Biochemist: The target is a RusA family crossover junction endodeoxyribonuclease from Actinomycetes.

Target sequence: MGGLLLGTVKVHGVPAPQGSKNAFRNQYTGRIQQVESSKKVKPWRADVRAAAEGLCLSTPLDEPLLLDMVFTFMRPKGHYGSGRNAGVVRASAPSRPHGKPDLSKLARSTEDALTSAGVYRDDARIVEYGRLAKVWAGEDPDALDRPGALIRIYRLEP

Starting minibinder: SLIEELVQIFRDEVEEALEENEDQLQLRITLIDGTIIDVYVEFDRSEDEVYLAILIENENGFLYYQVDIPFDENAVEDILEVFEDLLIEWEASQ

Computed backbone of the complex, before any changes:
């Protein structure tokens, strides 16, 4: 069974692995306000952090935890038919996203982002994963309707 | 044009990432009208593939595309072509 649900986080954005630390770079050209790259900003980590603030925790969780993380991707246009079949997924299309990014790397980067956001004291508190999956939008109970992640955090029962 | 500028920014970031032998690039471009363009690139040298994911969004909606491309001598031009095509599609939808 899982445990006691402590919170749910819905993250919108492009799921991505951990980036490298790099030099800071700014650009401004007329109609462009800002350019952020993994060298100075990690967009996925920022998206996770912003979404995690919705948990409104007064102190980081500091007990054995179980995490669910389900990452949503959109089917590319090539998975669909044409003409009157434009909304129909081809039989040859894969049932799940099975390319990059690696699920384990997404889990790690998201987990680290939750730690940085102060959701739990240390990622060592995560002692069990429940569901860990990549899914297509609209094709799974835990899928979002756009790219992102659904995260559930549970306290393990004694 | 704006599209030409955006493509040049992406080219510069990709070429720099490759020059520095990075495995990935995460890029977010914010336009003055509030449009956000998110790009993720992963260079998978073990499988000789490049994964590209692009999300373009504003307050009214979004356009998303992902693809795996062979990681060969044409890879940079191929991913730039995908990016440019998606930008054209986005602009036409506005």
């Amino acid at each position: 069974m899982g445990g006691l649900l402590l919170g749910t986080v819905k993250v919108h954005g492009v799921p991505a692995p951990q980036g490298s630390k790099n030099a800071f770079r700014n650009q401004y050209t007329g109609r462009i306000q800002q350019v952020e790259s993994s060298k100075k900003v990690k967009p996925w980590r920022a998206d996770v952090r912003a979404a995690a603030e919705g948990l409104c925790l007064s102190t980081p969780l500091d007990e054995p935890l179980l995490l669910d993380m389900v990452f949503t991707f959109m089917r590319p246009k090539g998975h669909y038919g044409s003409g009157r079949n434009a909304g129909v997924v081809r039989a040859s299309a894969p049932s799940r996203p099975h390319g990059k990014p690696d699920l384990s790397k997404l889990a790690r980067s998201t987990e680290d982002a939750l730690t940085s956001a102060g959701v739990y004291r240390d990622d060592a508190r995560i002692v069990e994963y429940g569901r860990l999956a990549k899914v297509w939008a609209g094709e799974d109970p835990d899928a979002l309707d756009r790219p992102g992640a659904l995260i559930r955090i549970y306290r393990l029962e004694p | 044009s704006l599209i030409e500028e955006l493509v040049q920014i992406f080219r510069d970031e990709v070429e720099e990432a490759l020059e520095e032998n990075e495995d990935q690039l995460q890029l977010r471009i914010t336009l003055i009208d509030g449009t956000i363009i998110d790009v993720y690139v992963e260079f998978d040298r073990s499988e000789d593939e490049v994964y590209l994911a692009i999300l373009i969004e504003n307050e009214n909606g979004f356009l998303y595309y992902q693809v795996d491309i062979p990681f060969d001598e044409n890879a940079v031009e191929d991913i730039l072509e995908v990016f440019e095509d998606l930008l054209i599609e986005w602009e036409a939808s506005q």

Structural biologist: Every structure and outcome here is predicted, and none is measured.

Biochemist: What does Q26→F do in the binder's first strand?

Structural biologist: It gives a poorer predicted binder than the starting design, which stays the parent. An aromatic ring replaces a polar amide, but neither version is placed reliably on the target, so contacts cannot explain the loss.

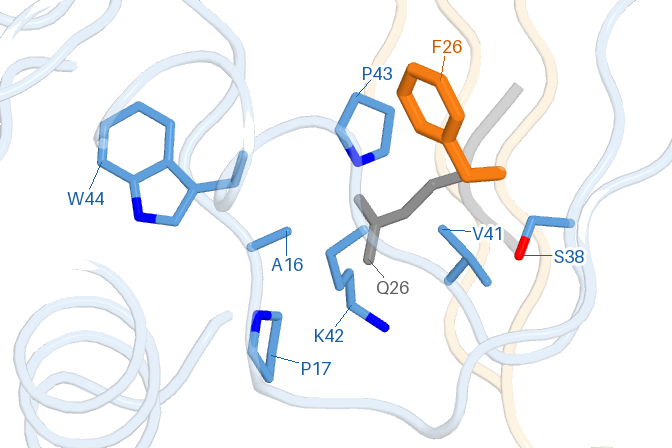
Q26→F near target A16, P17 and P43, with the old side chain gray, the new one orange and target residues blue. Only one of the repeated predictions is pictured each time, with dashes for its possible hydrogen bonds; the text counts only contacts that most of the models share.

Biochemist: And E13→N, in the first helix?

Structural biologist: Predicted binding is essentially unchanged, and the swap is not kept. The shorter, neutral asparagine grazes target S37, with no evident benefit over a parent whose placement is uncertain.

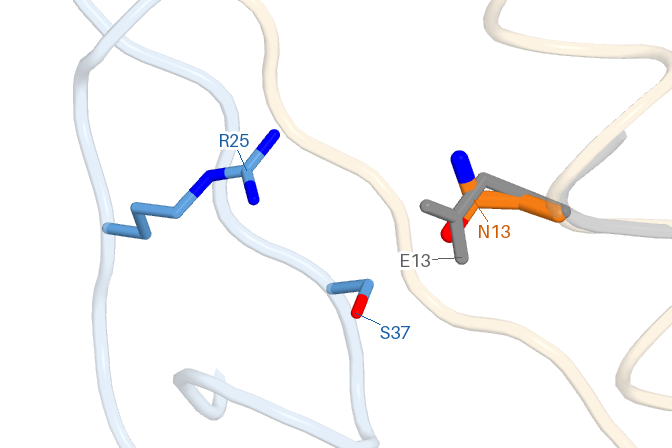
E13→N with target R25 and S37.

Biochemist: What about E20→Q, further along that helix?

Structural biologist: It is predicted to be harmless but no help, so the parent stays. Glutamine removes the charge at much the same size, and the binder still has no dependable position.

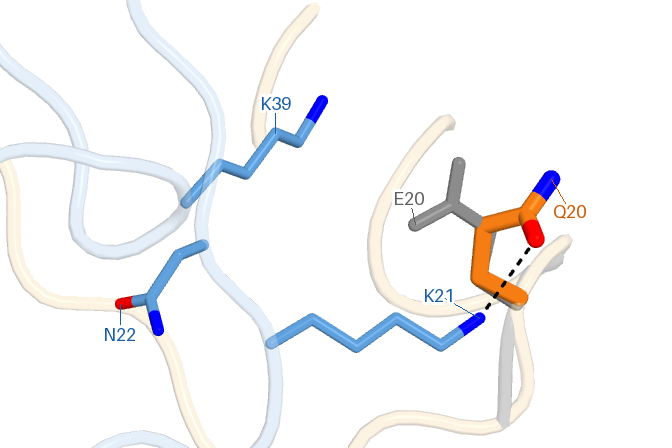
E20→Q with target K21, N22 and K39.

Biochemist: How does F62→V fare in the fourth strand?

Structural biologist: It comes out behind in the prediction. Valine offers less hydrophobic surface than phenylalanine, but without a trustworthy complex I cannot point to a lost contact.

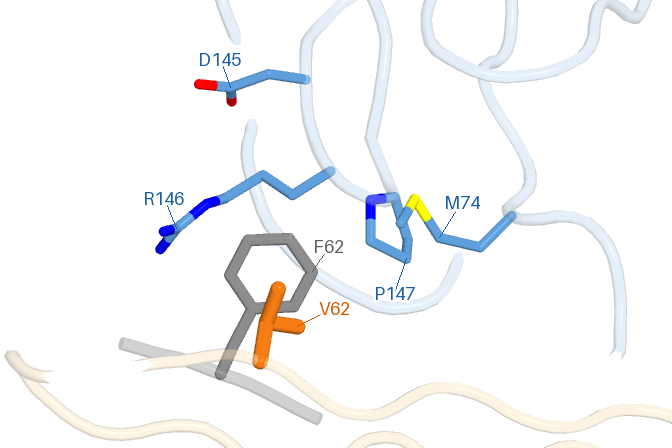
F62→V with target M74, R146 and P147.

Biochemist: And L55→Y, in the third strand?

Structural biologist: Predicted binding is reduced, so leucine stays. Tyrosine is bulkier and more polar, though what either side chain meets on the target is unresolved.

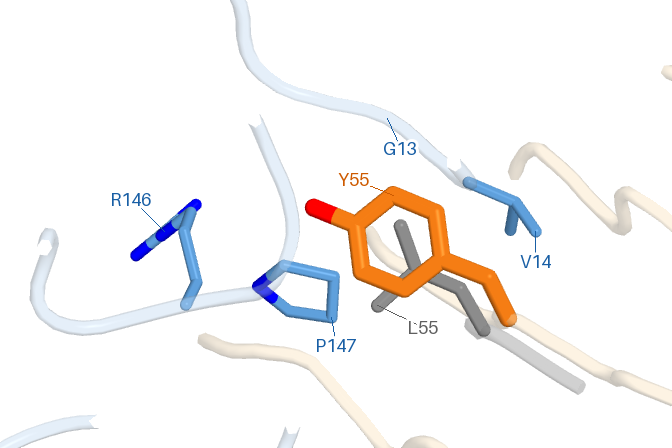
L55→Y with target G13, V14 and R146.

Biochemist: What happens with Q24→E in the first strand?

Structural biologist: That swap is predicted to be harmful. It trades an amide that can donate hydrogen bonds for a negative charge, but both complexes are too uncertain to show whether that is the cause.

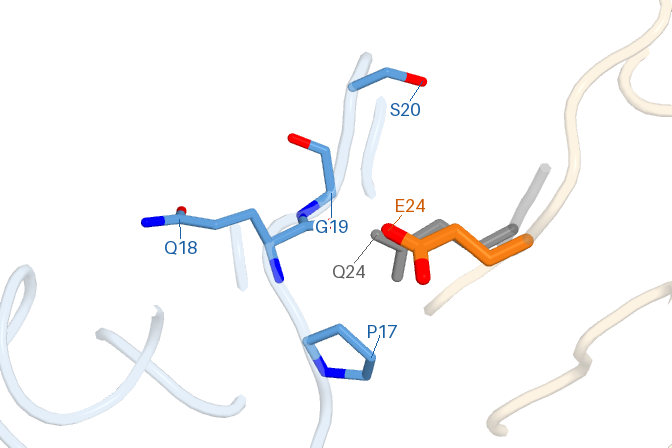
Q24→E with target P17, Q18, G19 and S20.

Biochemist: And E57→Y, in the third strand?

Structural biologist: Predicted affinity decreases, and the starting design remains the parent. An acid gives way to an aromatic ring, again with no settled binding position to interpret.

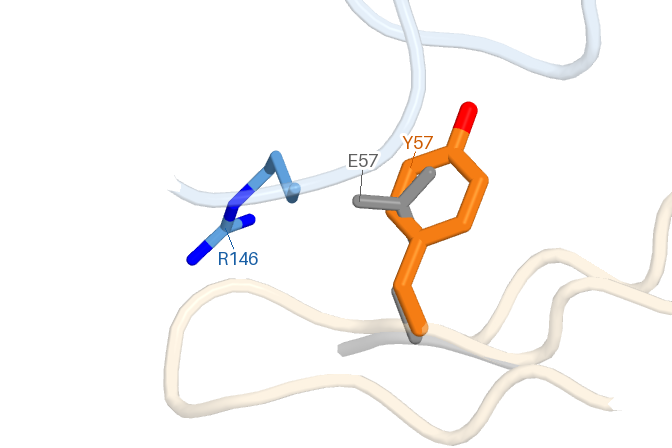
E57→Y with target R146.

Biochemist: What does Y65→E do in the fourth strand?

Structural biologist: It makes a far better predicted binder, which becomes the parent. The tyrosine version has no reliable placement, whereas the glutamate lies against target K77. An acid plausibly suits that positively charged lysine and helps the binder settle.

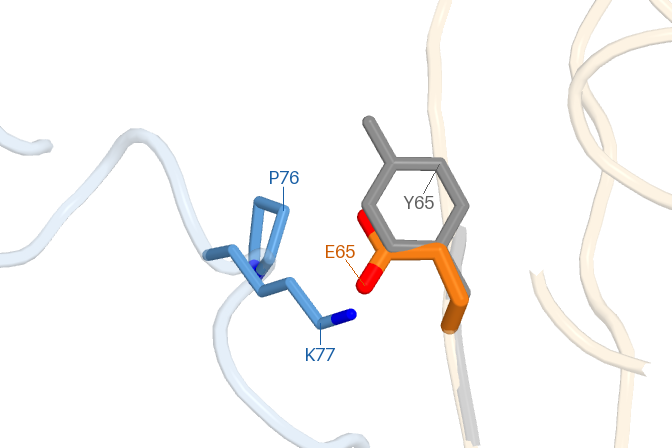
Y65→E with target P76 and K77.

Biochemist: On that parent, what about Y51→F in the third strand?

Structural biologist: It comes out far ahead in the prediction and is carried forward. Both rings rest against target K100 and P101, so removing the hydroxyl may give a better match to the proline and the nonpolar part of the lysine. Elsewhere, binder E65 gains a hydrogen bond to the backbone of target K77, while binder I9, I32 and F62 lose contact with target Y28, G30 and P147, respectively. The gain may therefore also reflect a shift in how the binder sits.

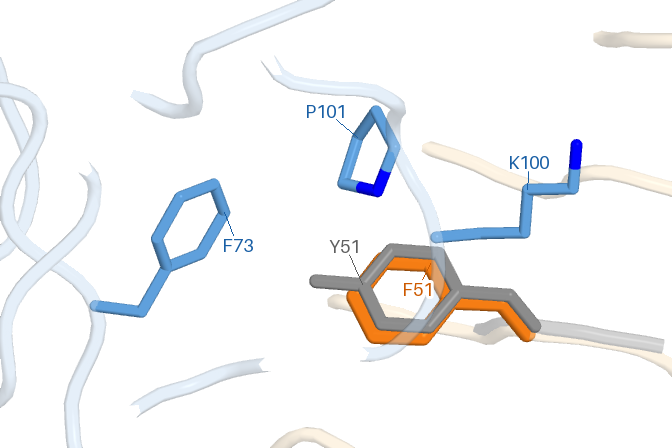
Y51→F with target F73, K100 and P101.

Biochemist: And I32→Y, in a binder loop?

Structural biologist: Predicted binding is reduced, and isoleucine stays. Tyrosine preserves the backbone hydrogen bond with target R31 and the packing against target R31 and Q33, and also reaches target G30 and I32. However, binder E65 loses its hydrogen bond to target K77. Extra bulk here may disturb a more useful contact elsewhere.

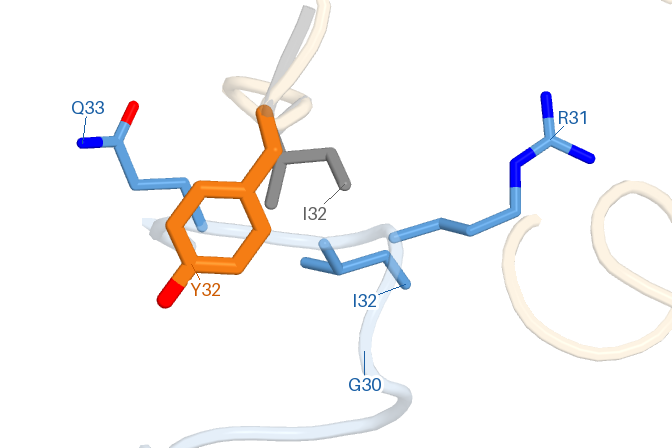
Binder I32→Y with target G30, R31, I32 and Q33.

Biochemist: How does Q26→F fare on the present parent?

Structural biologist: It is again predicted to be harmful. The glutamine hydrogen-bonds to the backbone of target P17, and its own backbone pairs with target S38. Phenylalanine still touches target A16 and P43 and adds packing against P17 and G19, but makes neither bond. Binder E22 and Q24 also lose their hydrogen bonds to target S20 and Q18.

Binder E13 gains a bond to target S37 and binder F62 regains target P147, apparently without making up the difference. This target loop seems to favor polar partners.

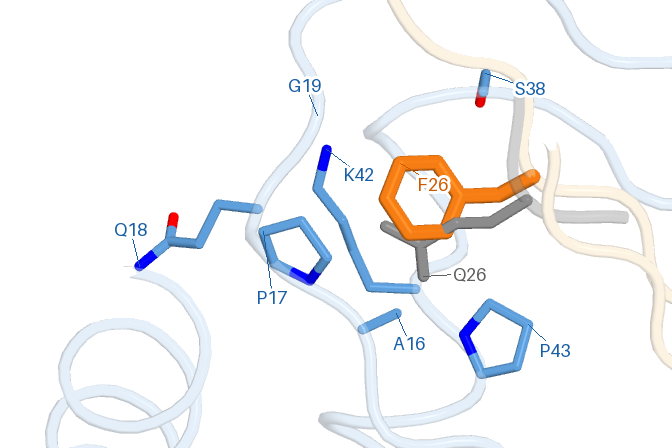
Q26→F with target A16, P17, G19, S38 and P43.

Biochemist: What about E22→D, in the loop before the first strand?

Structural biologist: The design comes out behind in the prediction and is dropped. Glutamate hydrogen-bonds to target S20, whereas aspartate only brushes target S20, K21 and N22. The charge is the same, so the shorter reach is the likely problem.

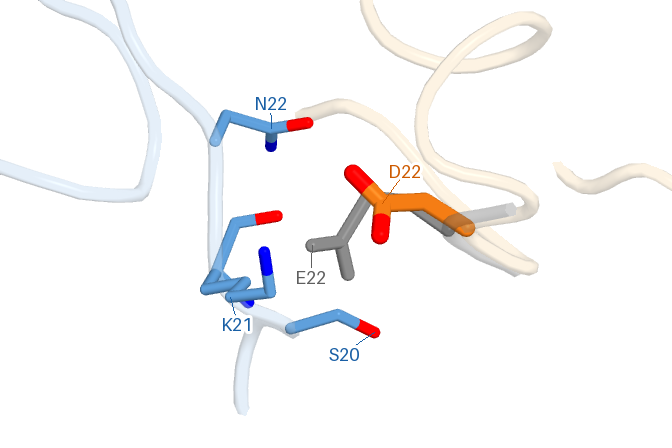
E22→D with target S20, K21 and N22.

Biochemist: And R28→Y, in the binder's first strand?

Structural biologist: Predicted affinity decreases sharply, so arginine stays. Tyrosine retains the backbone pairing with target E36 and the contact with target P43, but cannot replace the salt bridge to target D47. Nearby, binder Q26 loses its packing against target A16 and its bond to P17. The charge pair probably helps hold this stretch of strand in place.

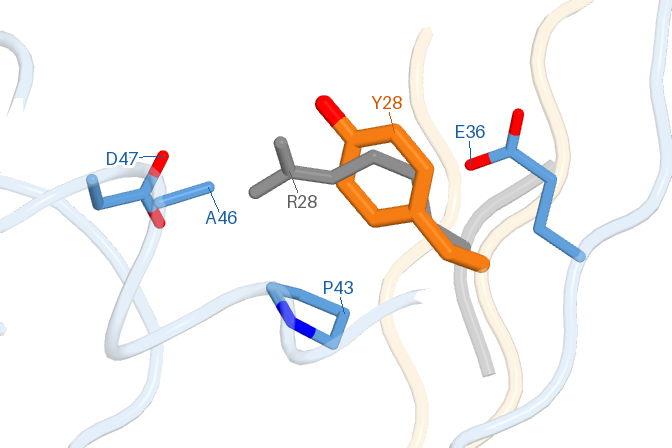
R28→Y with target E36, P43 and D47.

Biochemist: What does L6→N do in the first helix?

Structural biologist: Predicted binding is improved, and this design becomes the parent. Leucine sits against target I32, which the polar asparagine scarcely reaches, and binder I32 loses its contact with target Q33. Those losses do not explain the improvement.

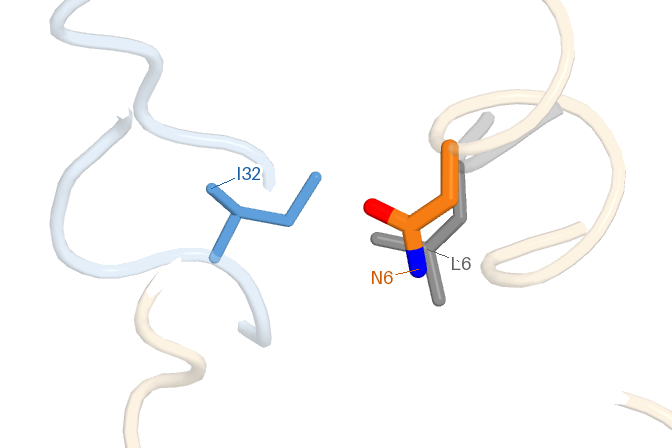
L6→N with target I32.

Biochemist: And E13→L, in the same helix?

Structural biologist: Predicted binding is about unchanged, so the parent keeps glutamate. Both side chains lean on target A23, which suggests that this small nonpolar contact does not depend on the charge.

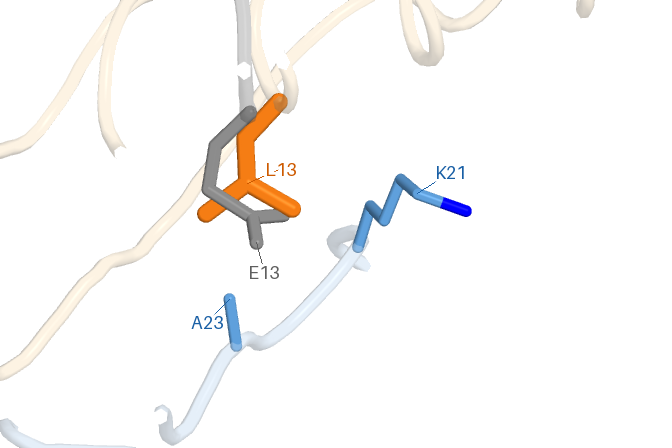
E13→L with target K21 and A23.

Biochemist: Which design is best overall?

Structural biologist: The one carrying L6→N/Y51→F/Y65→E. It is a far better predicted binder than the start, with a confidently modelled interface.

Its sequence: SLIEENVQIFRDEVEEALEENEDQLQLRITLIDGTIIDVYVEFDRSEDEVFLAILIENENGFLYEQVDIPFDENAVEDILEVFEDLLIEWEASQ

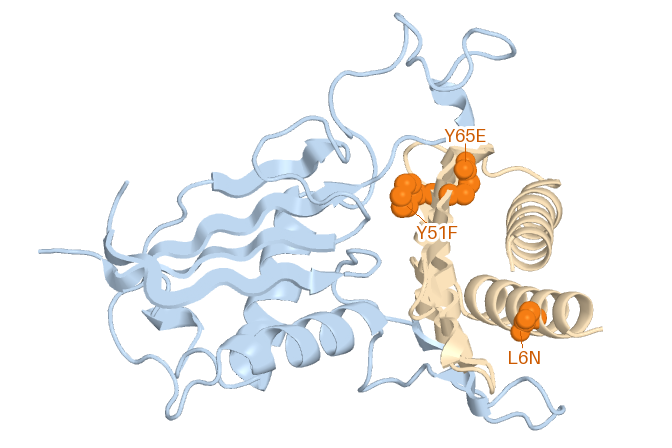
The whole final complex, with the target pale blue, the binder pale orange and the side chains of L6→N/Y51→F/Y65→E as orange spheres.

Biochemist: So what does this target want from a binder?

Structural biologist: The predictions favor glutamate at binder position 65 facing target K77, phenylalanine at 51 against target K100 and P101, and arginine at 28 paired with target D47. They also favor hydrogen-bonding glutamines at 24 and 26 beside the backbone of target Q18 and P17, and the longer acid at 22. Asparagine is preferred to leucine at 6 for unclear reasons, while 13 tolerates both swaps tried.

In the final model, the binder's first strand pairs with the backbone of target Q34 and E36. Binder L55 covers target G13 and V14, binder F62 and Y64 lie against target M74, and binder E16, E42, E57 and E89 form salt bridges with target K21, K100, R146 and K77, respectively. Of those binder positions, only 55, 57 and 62 are probed by swaps, and each is predicted to do better with its original residue.

The predictions argue against putting aromatic rings in place of the polar partners at 26, 28 and 57, enlarging 32 or 55 to tyrosine, shrinking 62 to valine, or adding a negative charge at 24.